User: What surface does my minibinder cover on its target, a DUF7793 domain-containing protein from Saprospira?

Target: MQAKNYQKERIELASCTIYWSYNSAILEQVIHEHYTVQIEDAKEIDQTIARMAVARGQAVYHLADIRQIKGGTVEARRKFSADFPSCVRAVALLVSGAVSRLLGNFLIQLSHADIPIQLFVDREEAIDWLLEQKSKQQ

Starting binder: LEDVAAEIKRIIAEGGPDLLDRIERLIERRIAETDDEEEARNLQQMLFKVDMFLPPEVVREVVEAGERARRQ

Folding the sequences together gives this model.
């Protein structure tokens, strides 16, 4: 069983903290408070997620907490586009405010993303949704 | 912020080749016009979300799909 690194694999980057949670069922990412994301951060994050997935030999069900994000440069924001690493099978984004969530979900429907993506204001709802996606895809 | 969200939806409905640039400029103009630091912060976060979910290649596909649907 893959219990070896569950609670101990935590990666600290300048922009965020990334770690496995829920017995490696979910890969959580928390953007640091007051951080302005640069393009180098966006590239580093994608590489880190891919490395963590390879290390576990498993797909990624991604919980991205962007509630405290201050902003990003134009280049960084555009690099975070819907171009997800192939290991990512679903994305739940934690956002602030119901209005911001509704706009984001409207935009996602327009994008016709290849994987399930949804925005949430409630962390427990986001986690429940990701676990449901994992169950359906296995 | 609801007025900005409504205007963004209106811009998307109108379509056009510069859709993303128009949305970004709208938000950037409102950031420049406001004296309220919290409003400016919220607008910065909205700008980030727009760029995350409406990159140029996605916008082009959405506009082209909508135009095809309206023609037949």
């Amino acid at each position: 069983m893959q219990a070896k690194n569950y609670q101990k694999e935590r990666i600290e980057l300048a922009s965020c903290t990334i770690y496995w949670s829920y017995n490696s069922a979910i890969l959580e990412q928390v953007i640091h408070e007051h951080y302005t994301v640069q393009i180098e951060d966006a590239k580093e994050i994608d590489q880190t997620i891919a490395r963590m997935a390879v290390a576990r030999g498993q797909a990624v069900y991604h919980l991205a907490d962007i509630r405290q994000i201050k902003g990003g440069t134009v280049e960084a924001r555009r690099k975070f586009s819907a171009d997800f690493p192939s290991c990512v099978r679903a994305v739940a984004l934690l956002v602030s405010g119901a209005v911001s969530r509704l706009l984001g979900n409207f935009l996602i429907q327009l994008s016709h993303a290849d994987i399930p993506i949804q925005l949430f204001v409630d962390r427990e709802e986001a986690i429940d949704w990701l676990l449901e996606q994992k169950s359906k895809q296995q | 912020l609801e007025d900005v969200a409504a205007e963004i939806k209106r811009i998307i409905a109108e379509g056009g080749p510069d859709l993303l640039d128009r949305i970004e400029r709208l938000i950037e103009r409102r950031i420049a016009e406001t004296d309220d630091e919290e409003e400016a912060r919220n607008l910065q976060q909205m700008l980030f979300k727009v760029d995350m979910f409406l990159p140029p290649e996605v916008v082009r596909e959405v506009v082209e799909a909508g135009e095809r649907a309206r023609r037949q």

Reply: The site spans helices, strands and loops, combining a leucine-rich hydrophobic patch with a polar stretch bearing arginines. Every structure and binding effect described here is computed, not measured.

User: Would a variant with K to A at position 49 outcompete the starting binder?

Reply: Yes, plausibly by a wide margin, and it becomes the current lead. The starting binder has no reliable modelled placement, whereas this candidate docks with A49, on helix 3, just grazing target L93, L107 and L119. A long, charged lysine probably fits poorly against those leucines, and alanine lets the helix settle.

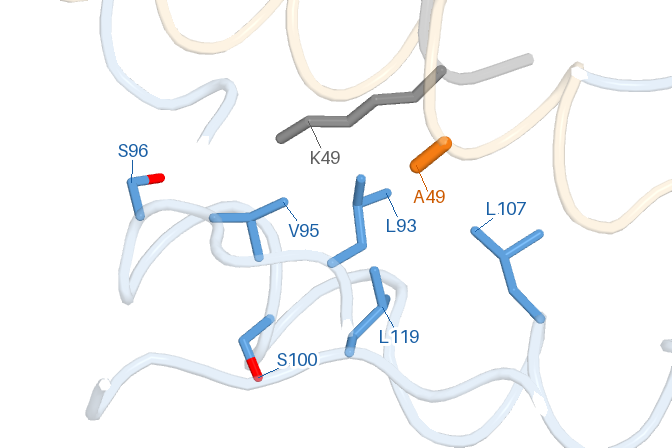
K to A at position 49, with the old side chain gray, the new one orange and target residues, including L93, L107 and L119, blue. The close-ups each come from a single predicted structure, whose polar contacts are dashed; some don't hold up in repeat predictions, and the text doesn't count them.

User: Would Q to E at position 45 tighten or loosen the grip?

Reply: Loosen it, the predictions say. Binder Q45, on helix 3, rests against target I66 and R67 and hydrogen-bonds to the backbone of R67 and S96. Glutamate still bonds to target S96 but loses the R67 bond and the I66 contact. Unlike glutamine, its side chain cannot donate a hydrogen bond, which may matter beside exposed backbone.

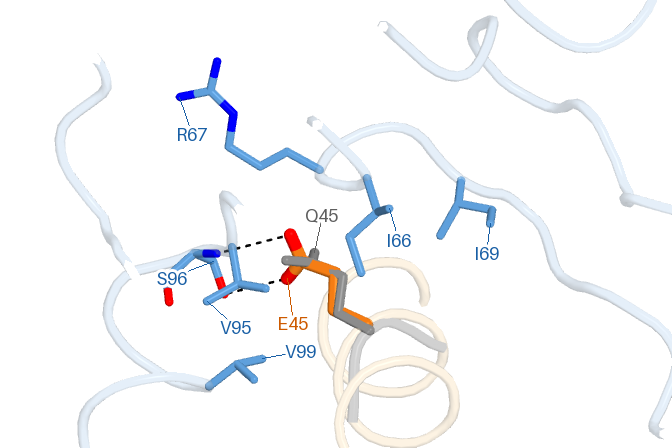
Q to E at position 45, with target I66, R67 and S96.

User: What's N to D at position 42 likely to do to binding?

Reply: Likely nothing, so asparagine stays. On helix 3, either residue hydrogen-bonds to target S96 and touches V99. The two have similar shapes, and the added charge seems unimportant here.

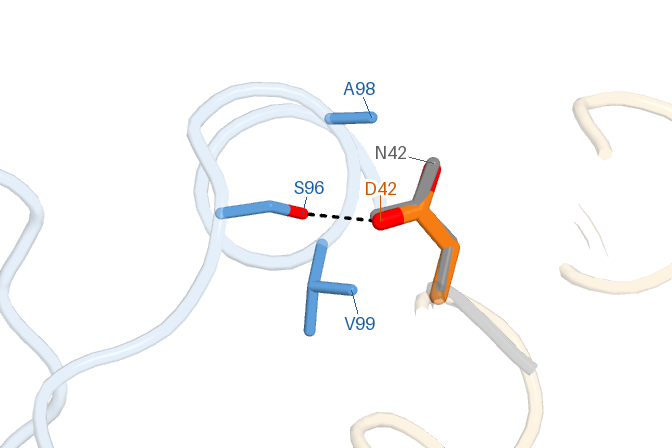
N to D at position 42, with target S96, A98 and V99.

User: Would a candidate with L to K at position 20 outcompete the current lead?

Reply: Yes, plausibly it would, and the swap carries forward. Binder L20, on helix 2, only brushes target R78, while lysine puts a positive charge near that arginine. This would ordinarily be unfavorable, so these contacts do not explain the gain.

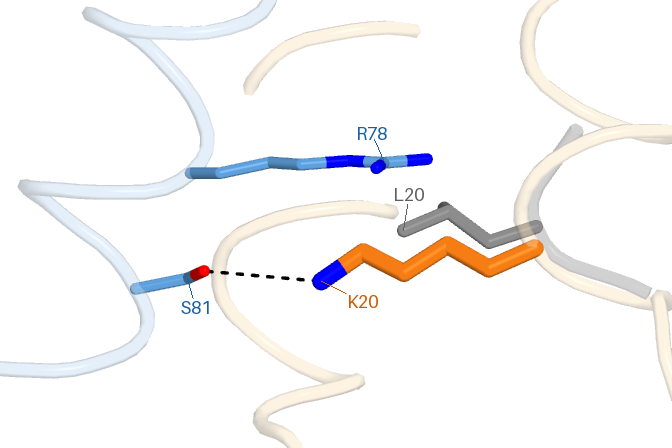
L to K at position 20, with target R78 and S81.

User: Would I to F at position 8, E to W at position 24 and E to Y at position 28 together tighten or loosen the grip?

Reply: Loosen it greatly, by prediction. On helix 1, F8 lies against target L103 and F106, where isoleucine only skims L103. On helix 2, however, E24 gives up salt bridges to target R77 and R78, E28 gives up its bridge to R77, and neither aromatic finds a stable partner. Binder D21 also loses its bridge to target R78. Lost charge pairing is a likely cause, though no swap is isolated.

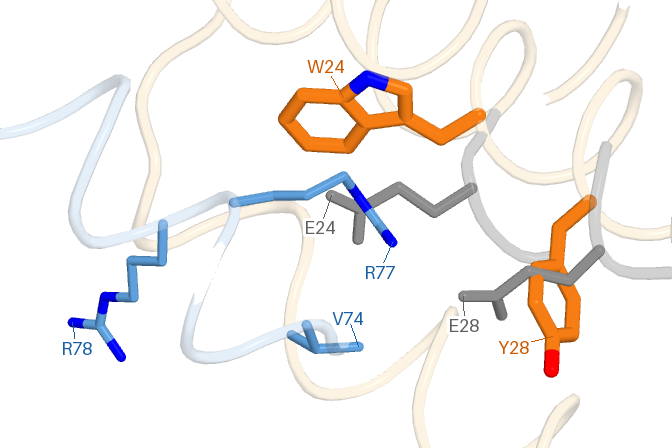
E to W at position 24 and E to Y at position 28, with target V74, R77 and R78.

User: What's D to L at position 51 likely to do to binding?

Reply: Likely diminish it. Binder D51, on helix 3, lies against target R77, forms a salt bridge with it and makes a backbone hydrogen bond to target S81. Leucine keeps only the packing. New contacts elsewhere with target L107 and H112 apparently cannot replace the polar interactions.

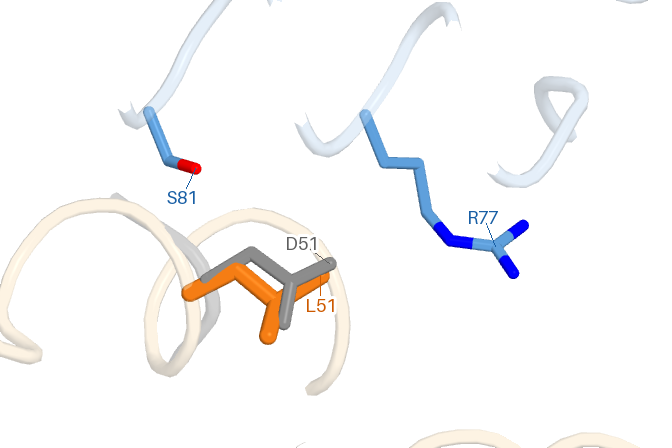
D to L at position 51, with target R77 and S81.

User: With binder K20 in place, would N to D at position 42 outcompete the current lead?

Reply: Plausibly not; they look evenly matched. Aspartate again preserves the hydrogen bond to target S96 and the contact with V99, and the lead is unchanged.

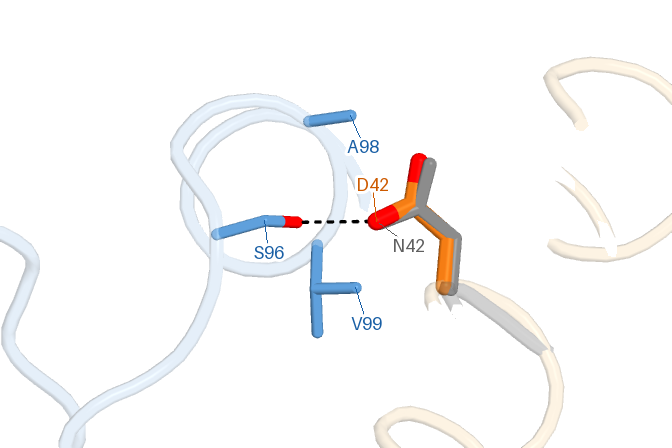
N to D at position 42, beside target S96 and V99.

User: Would D to K at position 51 tighten or loosen the grip?

Reply: Loosen it sharply, in the model. Lysine loses the aspartate's interactions with target R77 and S81 and makes no lasting contact, while binder E24 loses its bridges to target R77 and R78. Repulsion from those arginines may shift the binder. Together with the leucine result, this suggests position 51 needs its negative charge.

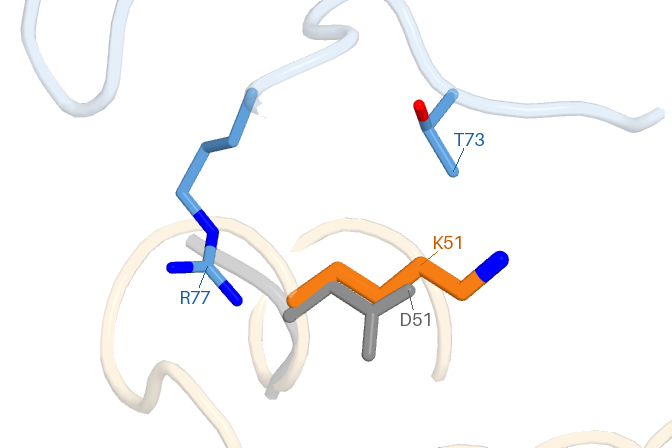
D to K at position 51, with target T73 and R77.

User: What are Q to H at position 45, F to H at position 53 and P to G at position 55 likely to do to binding?

Reply: Likely enhance it, and all three join the current lead. Binder H45 keeps glutamine's hydrogen bonds to the target backbone at R67 and S96, adds one at I66, and extends its packing to V95, S96 and V99. Further along helix 3, H53 retains phenylalanine's contacts with target L107, I117 and L119, drops S111 and Q118, and bonds to the backbone of I117. Loop position 55 only grazes target S81 either way.

Histidine offers a flat ring that can also hydrogen-bond, which may suit hydrophobic surfaces edged with exposed backbone. Some contacts disappear, including binder E24's bridge to target R77, and no single swap can take the credit.

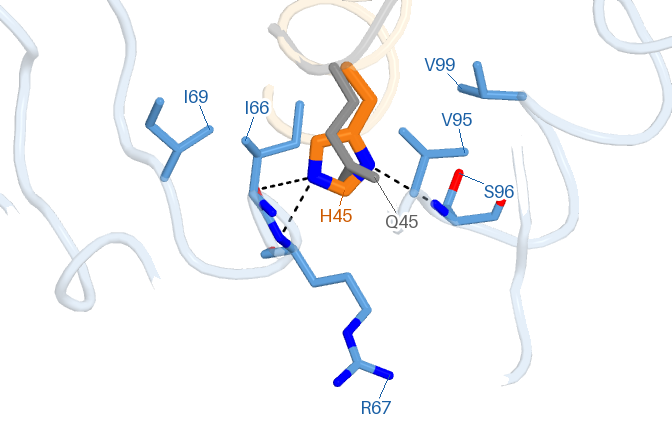
Q to H at position 45, with target I66, R67, V95, S96 and V99.

User: Would D to L at position 51 on this background outcompete the current lead?

Reply: No, plausibly it would lose heavily. Leucine again touches target R77 without the salt bridge or the bond to S81. Binder E24 regains its bridge to target R77, but that seems a poor substitute.

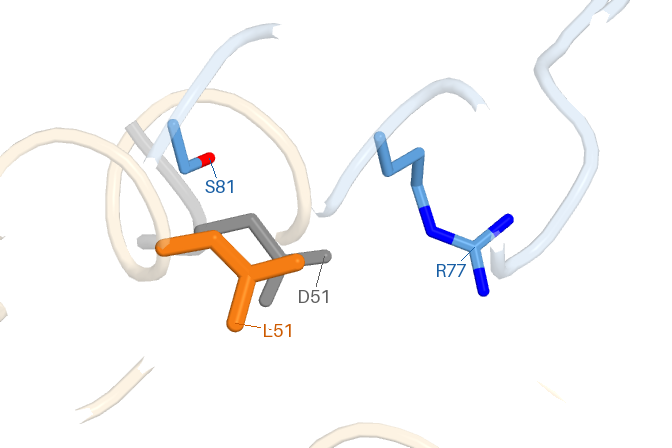
D to L at position 51, beside target R77 and S81.

User: Would E to T at position 2, I to K at position 8 and F to Y at position 48 tighten or loosen the grip?

Reply: Loosen it drastically, with no dependable binding arrangement predicted. In the lead, helix 1 residues E2 and I8 respectively touch target L102 and skim L103, while F48 on helix 3 nestles among target I66, I69, G71, G72 and R77. A hydroxyl in that pocket or a charge near the leucines could be costly, but there are no trustworthy new contacts to settle the cause.

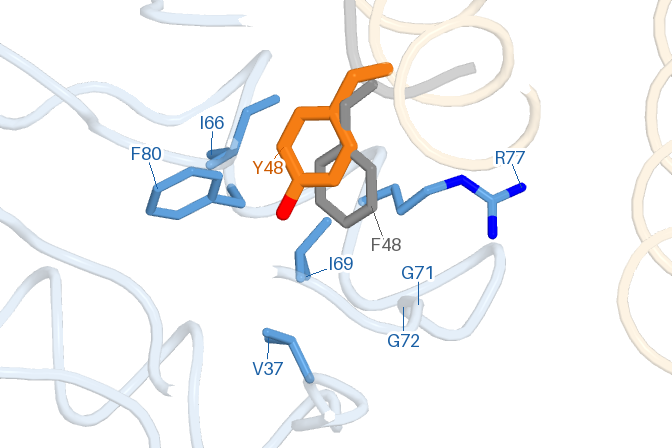
F to Y at position 48, with target I66, I69, G71, G72 and R77.

User: What are E to L at position 2, F to M at position 48 and E to N at position 61 likely to do to binding?

Reply: Likely diminish it severely. Of phenylalanine's partners, M48 keeps only target R77. Binder position 2 moves from target L102 to V99, and its neighbors L1, A5 and K9 lose contacts with target L102 or L103. Position 61, on helix 4, stays marginal near target H112. A flexible methionine may fill the pocket less well than a ring, although the changes around helix 1 could also contribute.

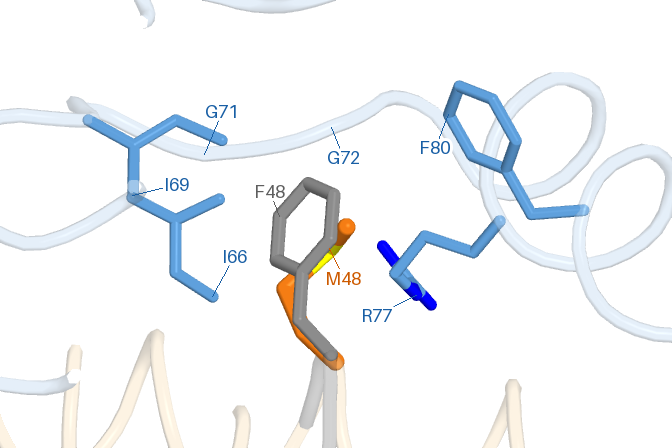
F to M at position 48, with target I66, I69, R77 and F80.

User: With the histidines present, would N to D at position 42 outcompete the current lead?

Reply: Plausibly not; they look level, so asparagine remains. Both residues hydrogen-bond to target S96, which seems to be this position's main job.

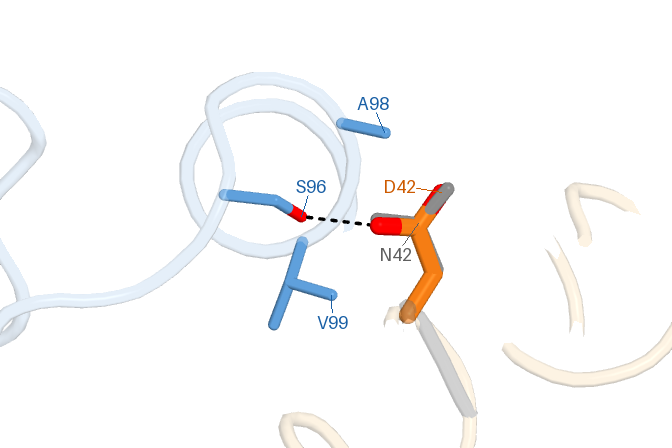
N to D at position 42, near target S96, A98 and V99.

User: Would R to Q at position 22 tighten or loosen the grip?

Reply: The prediction is a looser grip. Neither residue at this helix 2 position makes sustained contact with the target, so the interface offers no clear explanation. An effect on the binder's own fold is possible.

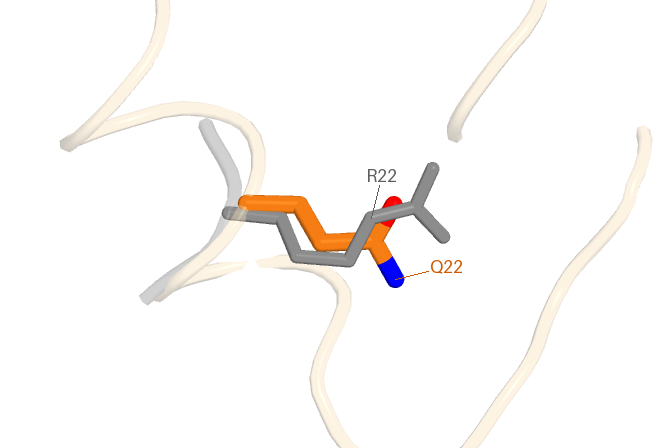
R to Q at position 22, with no target residue close enough to draw.

User: What's E to S at position 2 likely to do to binding?

Reply: Likely nothing, and glutamate stays. Binder E2 leans on target L102, which the shorter serine scarcely reaches, so that particular contact appears dispensable.

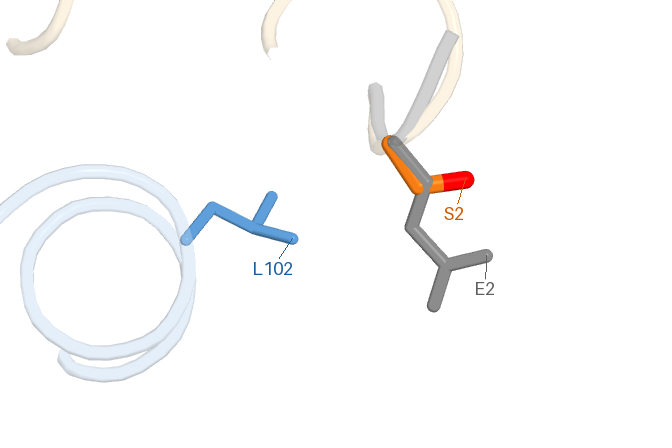
E to S at position 2, with target L102.

User: Would a candidate with G to E at position 16 outcompete the current lead?

Reply: Plausibly not; they look about equal, and glycine stays. The position lies in a binder loop, where neither residue steadily engages the target.

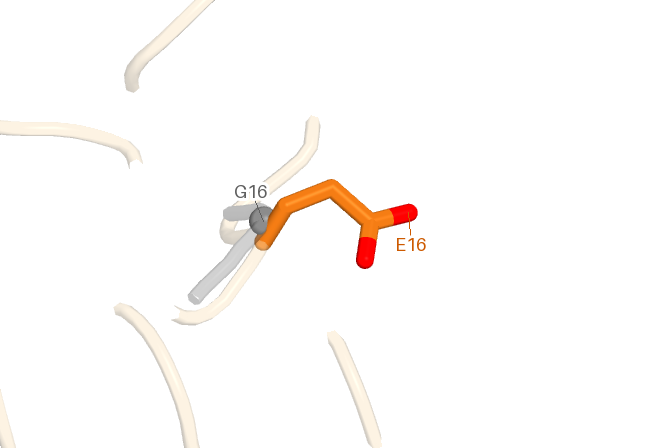
G to E at position 16, with no target residue close enough to draw.

User: Which design comes out best overall?

Reply: The one combining L to K at position 20, Q to H at position 45, K to A at position 49, F to H at position 53 and P to G at position 55. It is predicted to bind far better than the starting binder, with a confidently modelled interface.

Final binder: LEDVAAEIKRIIAEGGPDLKDRIERLIERRIAETDDEEEARNLQHMLFAVDMHLGPEVVREVVEAGERARRQ

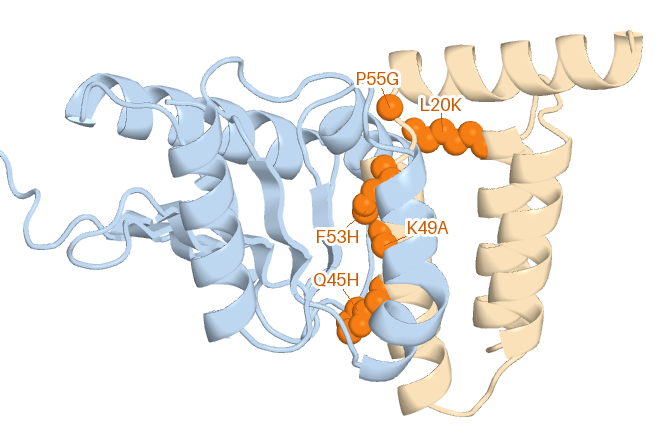
The final complex, with the target pale blue, the binder pale orange and side chains that differ from the start as orange spheres.

User: What does this target want from a binder?

Reply: The predictions favor an interface built around binder helix 3. The clearest lessons are a small residue at position 49, facing the target's leucines, and an acidic one at 51, paired with target R77. Phenylalanine at 48 and histidines at 45 and 53, which both pack and bond to the target backbone, are favored too, though that evidence comes from combined swaps. Position 42 accepts asparagine or aspartate as a partner for target S96.

Around this core, binder D21, E24 and E28 supply negative charges for target R77 and R78, while binder A5 and I12 offer hydrophobic surface to target L102, L103, F106 and L110. Lysine at 20, which hydrogen-bonds to target S81 in the final model, and arginine at 22 are preferred for less obvious reasons.

The predictions argue against lysine at 49, leucine or lysine at 51 and glutamate at 45. More tentatively, they discourage replacing binder F48 or trading the acids of helix 2 for aromatics.